The binder covers a largely helical surface of an AcrR-family DNA-binding transcriptional regulator from Microlunatus, where nonpolar side chains lie among charged ones and a few loops.

Target sequence: MTVGPGTTSDGRVEQQGVVRPGRGPYRKGVERRSAIVRSATQVFAERGYHGASLRTIGERVGVSSASLVQYFGTKEGLLAAVLEEWARESRPAGIDGLRGLDWIRSMREAMLFNADHPGLIELFLTLTAEATSPDHPARPFVQQRYAAVVAEHVVHLREAVADGEVAAMGDAQLRQEARLFVAAMDGIELQWLLDPAVDLLELFDRLLAQTLSRWAP

Starting binder, a 63-residue minibinder: MGFYSFSDFIGLLIYLFRKNNPGLTDEDDPDFKHMKKIIKRFAKKAGYDDEEFKYLVSLMKKS

All structures and binding outcomes here are predictions, with no experiment behind them. Each mutant is compared with the parent, the best design up to that point. Replacements are always in the binder.

## Mutant 1

Ser7Thr with His34Asn shifts predicted binding upward. Thr7's extra methyl group settles against target Phe141, which serine only grazes. Asn34 trades histidine's hydrogen bond with the backbone of target Phe72 for one with Thr74. Either could explain the gain, and both carry forward in the new parent.

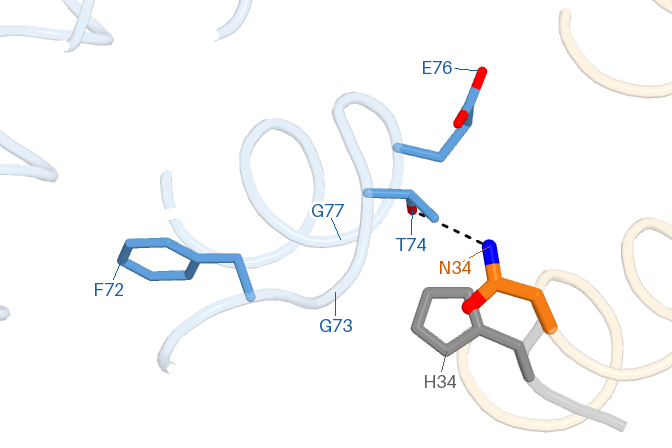
His34Asn near target Phe72 and Thr74, with the old side chain gray, the new one orange and target residues blue. Dashes in these pictures mark polar contacts in a single prediction; a bond that most other predictions lack is treated as absent in the text.

## Mutant 2

With Tyr15Arg and Lys62Ser, the binder is predicted to hold the target far less firmly. The parent's Tyr15 lies against target Leu127 and His136 and hydrogen-bonds to Glu130, while Lys62 touches target Pro137. The mutant has no reliable pose, so losing the aromatic ring is only a plausible cause.

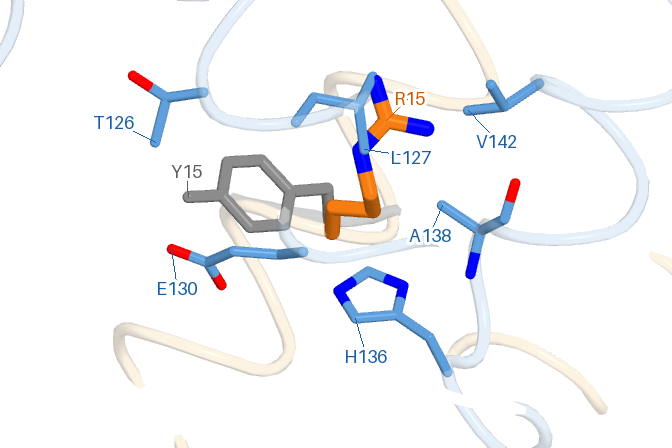
Tyr15Arg laid onto the parent's pose, near target Leu127, Glu130 and His136.

## Mutant 3

When Asp8Asn and Ile38Leu are applied, modelled binding weakens sharply. Neutral Asn8 keeps a hydrogen bond to target Arg145 but cannot form aspartate's salt bridge, and binder Met1 loses several contacts. Leu38 adds contact with target Gly77 and Ala80, leaving the lost charge as the likelier culprit.

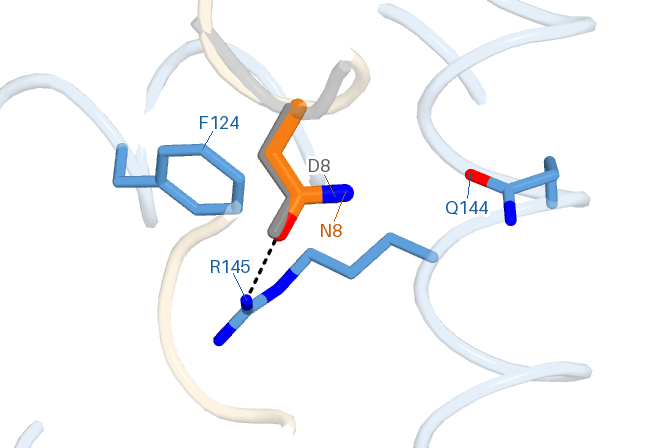
Asp8Asn beside target Phe124 and Arg145.

## Mutant 4

For Leu12Val with Phe42Leu, predicted binding falls steeply. Shorter Val12 keeps target Leu123 and Phe124 but no longer reaches Leu83 or Leu127. Leu42 keeps only target Glu84, giving up Ala80 and Leu83. Binder Leu13 also leaves target Leu83, suggesting that this hydrophobic spot is left poorly covered.

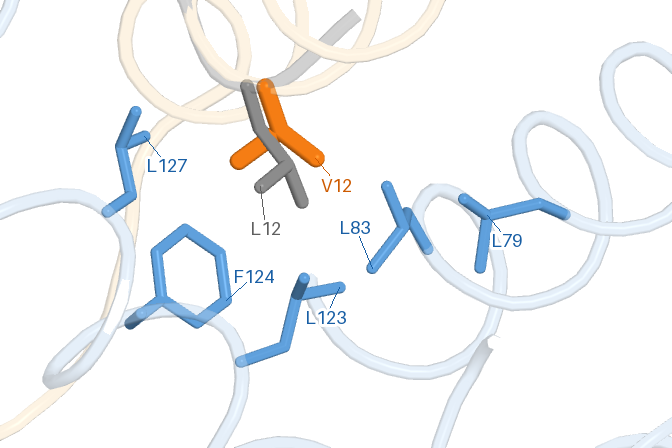
Leu12Val among target Leu83, Leu123, Phe124 and Leu127.

## Mutant 5

With Phe9Gln and Lys62Trp, the expected grip loosens. Phe9 nestles among target Leu83, Trp86, Ala87 and Phe124, whereas polar Gln9 retains only Leu83, hydrogen-bonding to its backbone. Trp62 touches target Pro137 as lysine does, so the lost ring packing probably matters more.

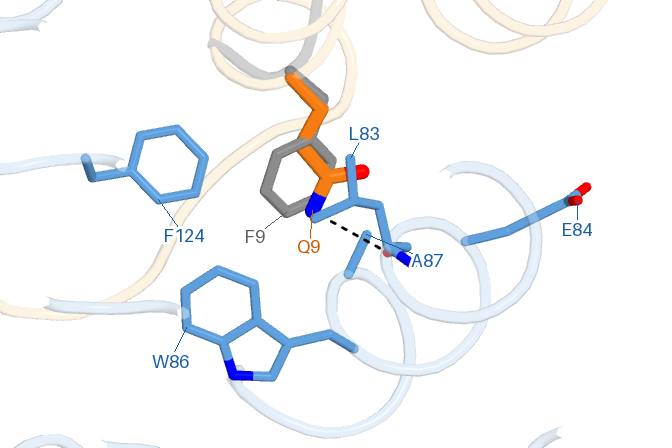
Phe9Gln near target Leu83, Trp86, Ala87 and Phe124.

## Mutant 6

Applying Arg18Gln and Asn34Asp is predicted to weaken binding. Gln18 still rests on target Pro137, but Asp34 loses the hydrogen bond to target Thr74 and finds no stable partner. Both replacements make the binder more negative, which may be unwelcome near the target's glutamates.

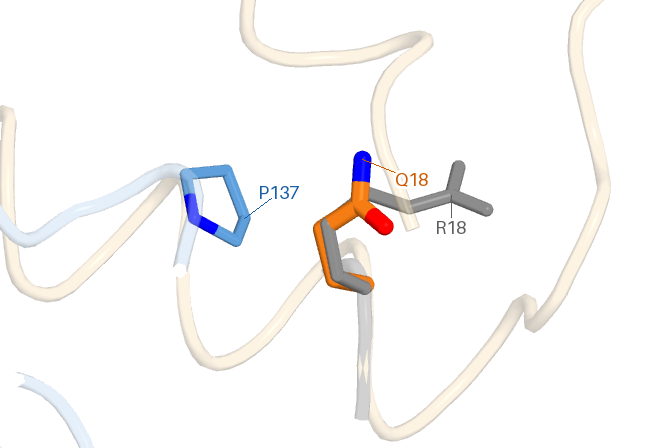
Arg18Gln beside target Pro137.

## Mutant 7

Leu12Phe with Ile14Ser sends computed binding far downward. The parent's Leu12 fits among target Leu83, Leu123, Phe124 and Leu127, and Ile14 covers target Pro137 and Phe141. Phenylalanine may crowd the first site and serine underfill the second, but without a dependable pose neither idea can be checked.

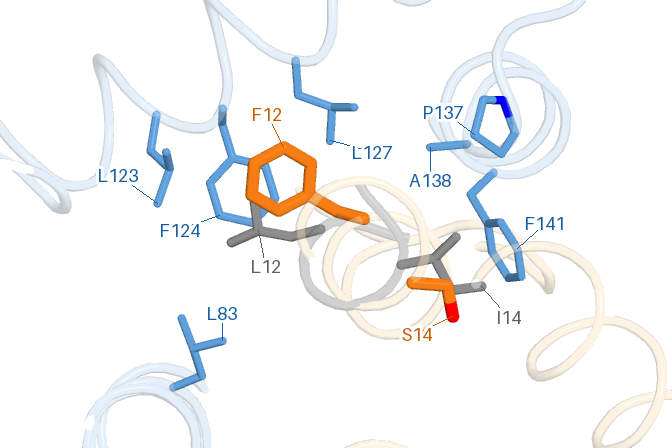
Leu12Phe and Ile14Ser laid onto the parent's pose, near target Leu83, Phe124, Pro137 and Phe141.

## Mutant 8

With Asp8Ala and Phe9His, the predicted hold is much weaker. No convincing pose emerges. Alanine cannot pair with target Arg145, and histidine brings polarity to Phe9's nonpolar site. The result agrees with mutants 3 and 5 without separating the two effects.

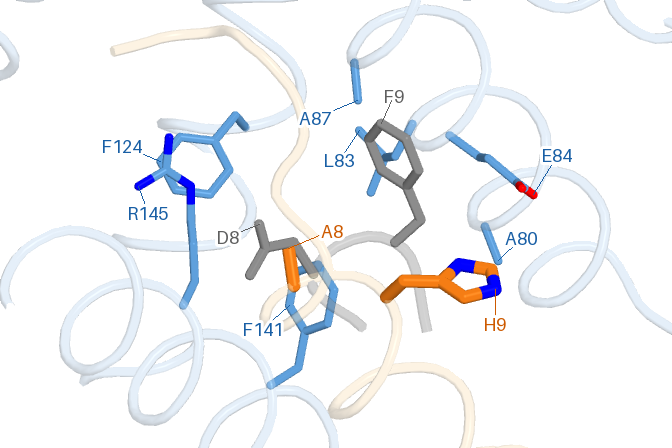
Asp8Ala and Phe9His near target Leu83, Phe124 and Arg145.

## Mutant 9

When Asn20Asp and Leu56Ile are applied, binding is expected to strengthen. Asp20 gives up a hydrogen bond to target Tyr49 and sits near the like charge of Glu76, while Ile56 meets target Phe141 as leucine does. These contacts do not explain the gain. Both replacements carry forward in the new parent.

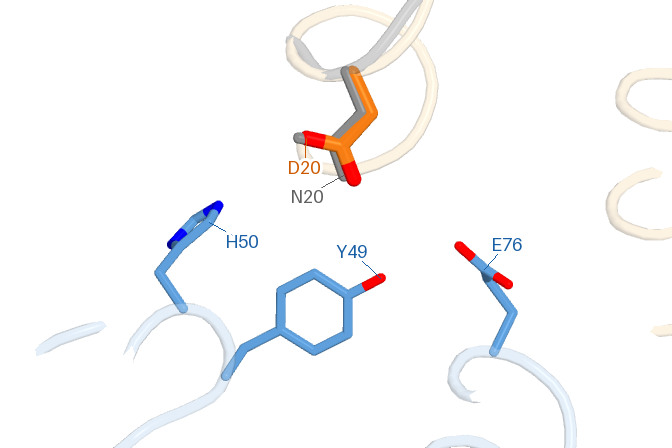
Asn20Asp near target Tyr49, His50 and Glu76.

## Mutant 10

Tyr4Phe with Asn34Phe lowers predicted binding. Position 4 gains target Trp86 but loses Leu120 and its own backbone's hydrogen bond to Ser90, and binder Met1 shifts off target Arg145. Phe34 spreads over target Gly73, Thr74 and Gly77, where asparagine now makes little contact, apparently without compensating.

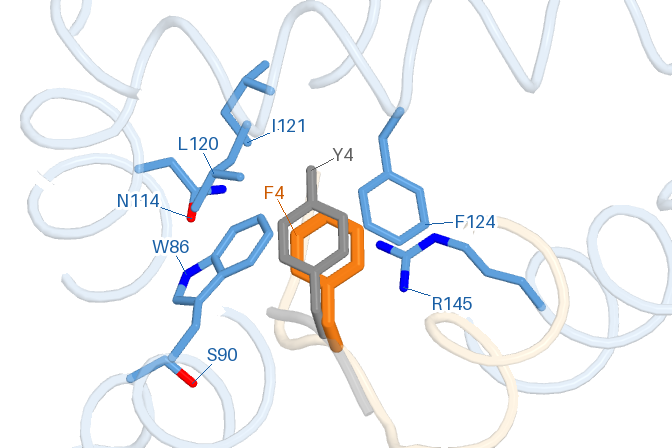
Tyr4Phe among target Trp86, Ser90, Leu120 and Arg145.

## Mutant 11

With Phe3Ala and Arg41Tyr, the modelled grip is far looser. Alanine lacks the ring that fits against target Ser90, Arg91, Pro92, Ile95 and Met107, and tyrosine cannot replace Arg41's salt bridge to target Glu84. The pose is uncertain, and either loss could be responsible.

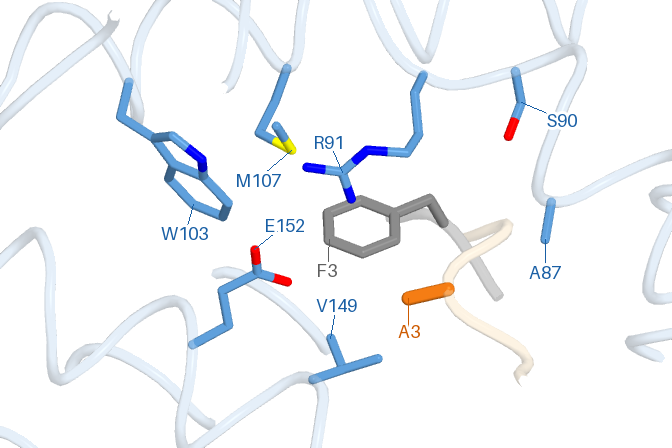
Phe3Ala near target Ser90, Arg91 and Met107.

## Mutant 12

When Leu12Val and Tyr48Glu are applied, predicted binding persists about unchanged. Val12 again loses target Leu83 and Leu127, while binder Tyr15 and Leu16 pick up target Leu123. Glu48 drops only glancing contacts with target Phe141 and Gln144. Valine thus seems tolerable, which points to Phe42Leu or the combination in mutant 4, although the parents differ. The parent stays.

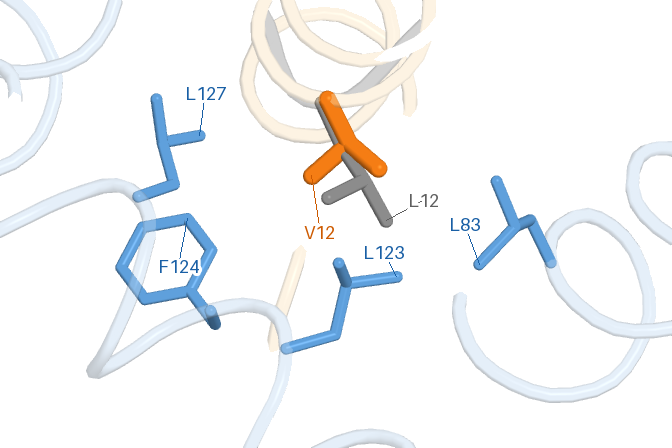
Leu12Val beside target Leu83, Leu123, Phe124 and Leu127.

## Mutant 13

For Ile14His with Asp20Glu, computed binding drops greatly. Histidine puts a polar ring where Ile14 covers target Pro137, Ala138 and Phe141, and glutamate may carry its charge closer to target Glu76. Both explanations are tentative because the mutant finds no trustworthy pose.

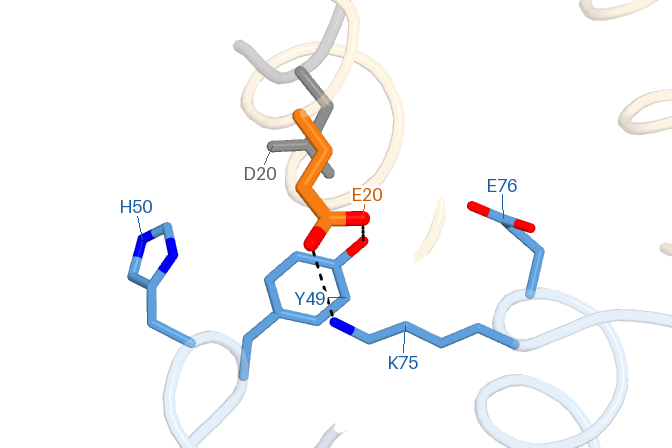
Asp20Glu near target Tyr49, Lys75 and Glu76.

## Mutant 14

With Tyr4Phe and Phe42Tyr, the binder is expected to hold less firmly. Phe4 again loses the backbone bond to target Ser90, along with Leu120 and Ile121, and Met1 again shifts. Tyr42 hydrogen-bonds to target Glu84 and the Ala80 backbone but leaves Leu83. The repeated pattern suggests that Tyr4's hydroxyl indirectly helps position the N-terminal loop.

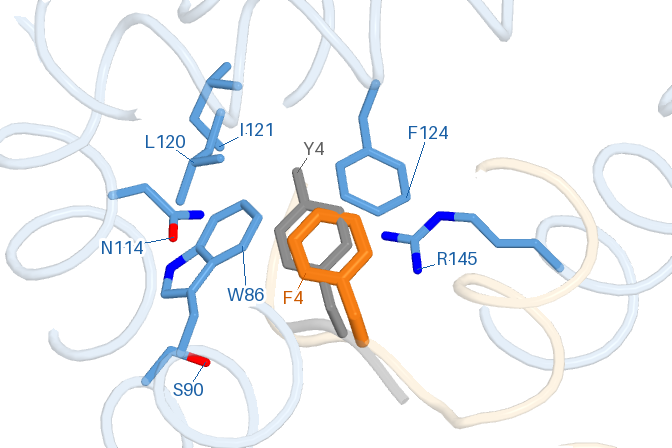
Tyr4Phe near target Ser90, Leu120, Ile121 and Phe124.

## Mutant 15

Applying Gly11Lys and Leu16Ile greatly weakens predicted binding. Gly11 just brushes target Leu127, Ala138 and Phe141, perhaps leaving no room for lysine. Beta-branched isoleucine may also disturb the helix where Leu16 meets target Tyr49. There is no credible pose to distinguish these possibilities.

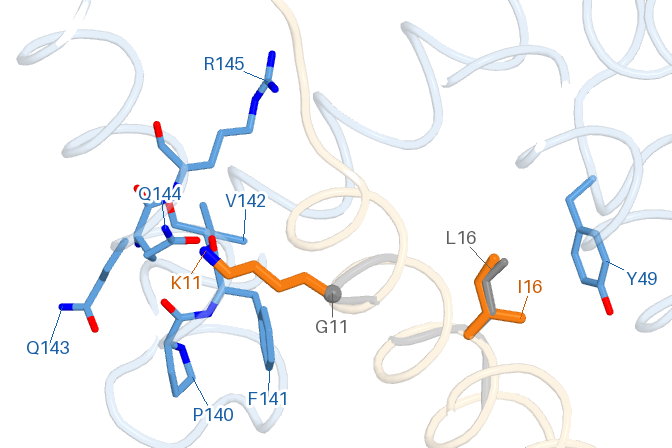
Gly11Lys and Leu16Ile laid onto the parent's pose, near target Tyr49 and Phe141.

## Mutant 16

Met1Ser with Tyr48Leu leaves computed binding about level. Ser1 gives up methionine's packing on target Tyr146, Val149 and Val182, but keeps backbone hydrogen bonds to Arg145 and Asp186 and adds a side-chain bond to Arg145. Polar anchoring may be enough here. Leu48 makes no lasting contact, and the parent stays.

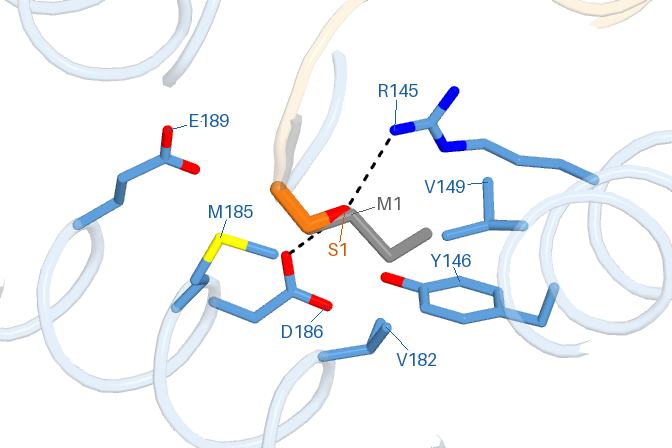
Met1Ser near target Arg145, Val149, Val182 and Asp186.

## Mutant 17

With Tyr15Ile and Asp20Asn, the predicted hold is far weaker. Ile15 still touches target Leu127 and His136 and adds Thr128 and Ala138, but cannot hydrogen-bond to Glu130. Asn20, which reverses part of mutant 9, only skims target Tyr49, His50 and Glu76. Either replacement could contribute, though mutant 2 also hints that tyrosine suits position 15.

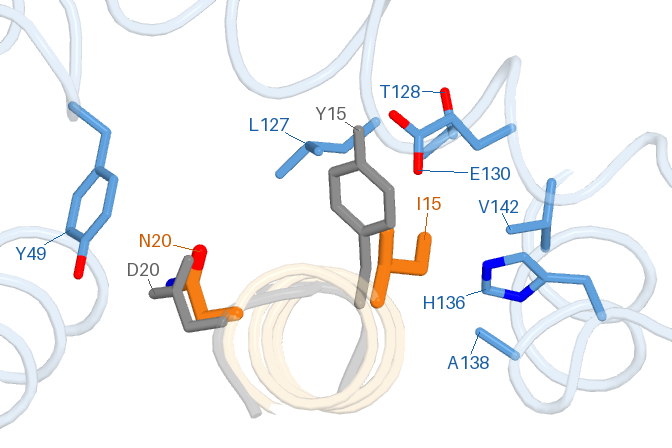
Tyr15Ile and Asp20Asn near target Tyr49, Leu127, Glu130 and His136.

## The final design

The best design is mutant 9, carrying Ser7Thr, Asn20Asp, His34Asn and Leu56Ile. It is predicted to bind far better than the starting binder, with a confidently modelled interface.

Final sequence: MGFYSFTDFIGLLIYLFRKDNPGLTDEDDPDFKNMKKIIKRFAKKAGYDDEEFKYIVSLMKKS

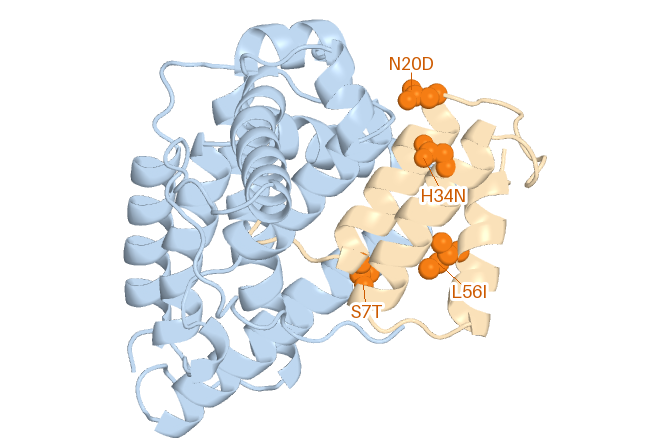
The final complex, with the target pale blue, the binder pale orange and side chains that differ from the start as orange spheres.

## What this target wants

Because replacements come in pairs, single-position preferences remain inferences. The predictions favor an aromatic and aliphatic core: binder Phe3 against target Ile95 and Met107, Tyr4 against Leu120 and Phe124, and Phe9 and Phe42 around target Leu83. Binder position 12 suits leucine or possibly valine, while Thr7, Ile14 and Ile56 cover target Phe141.

They also favor keeping specific polar partners: binder Asp8 with target Arg145, Tyr15 with Glu130, and Arg41 with Glu84. Binder Asn34 and Asp20 belong to the favored combination, though their separate contributions are unknown. Positions 1 and 48 appear more forgiving.

The predictions argue against polar residues at binder positions 9 and 14, a small residue at 3, added bulk at 11 or 12, removing the charge at 8, and replacing the tyrosines at 4 and 15.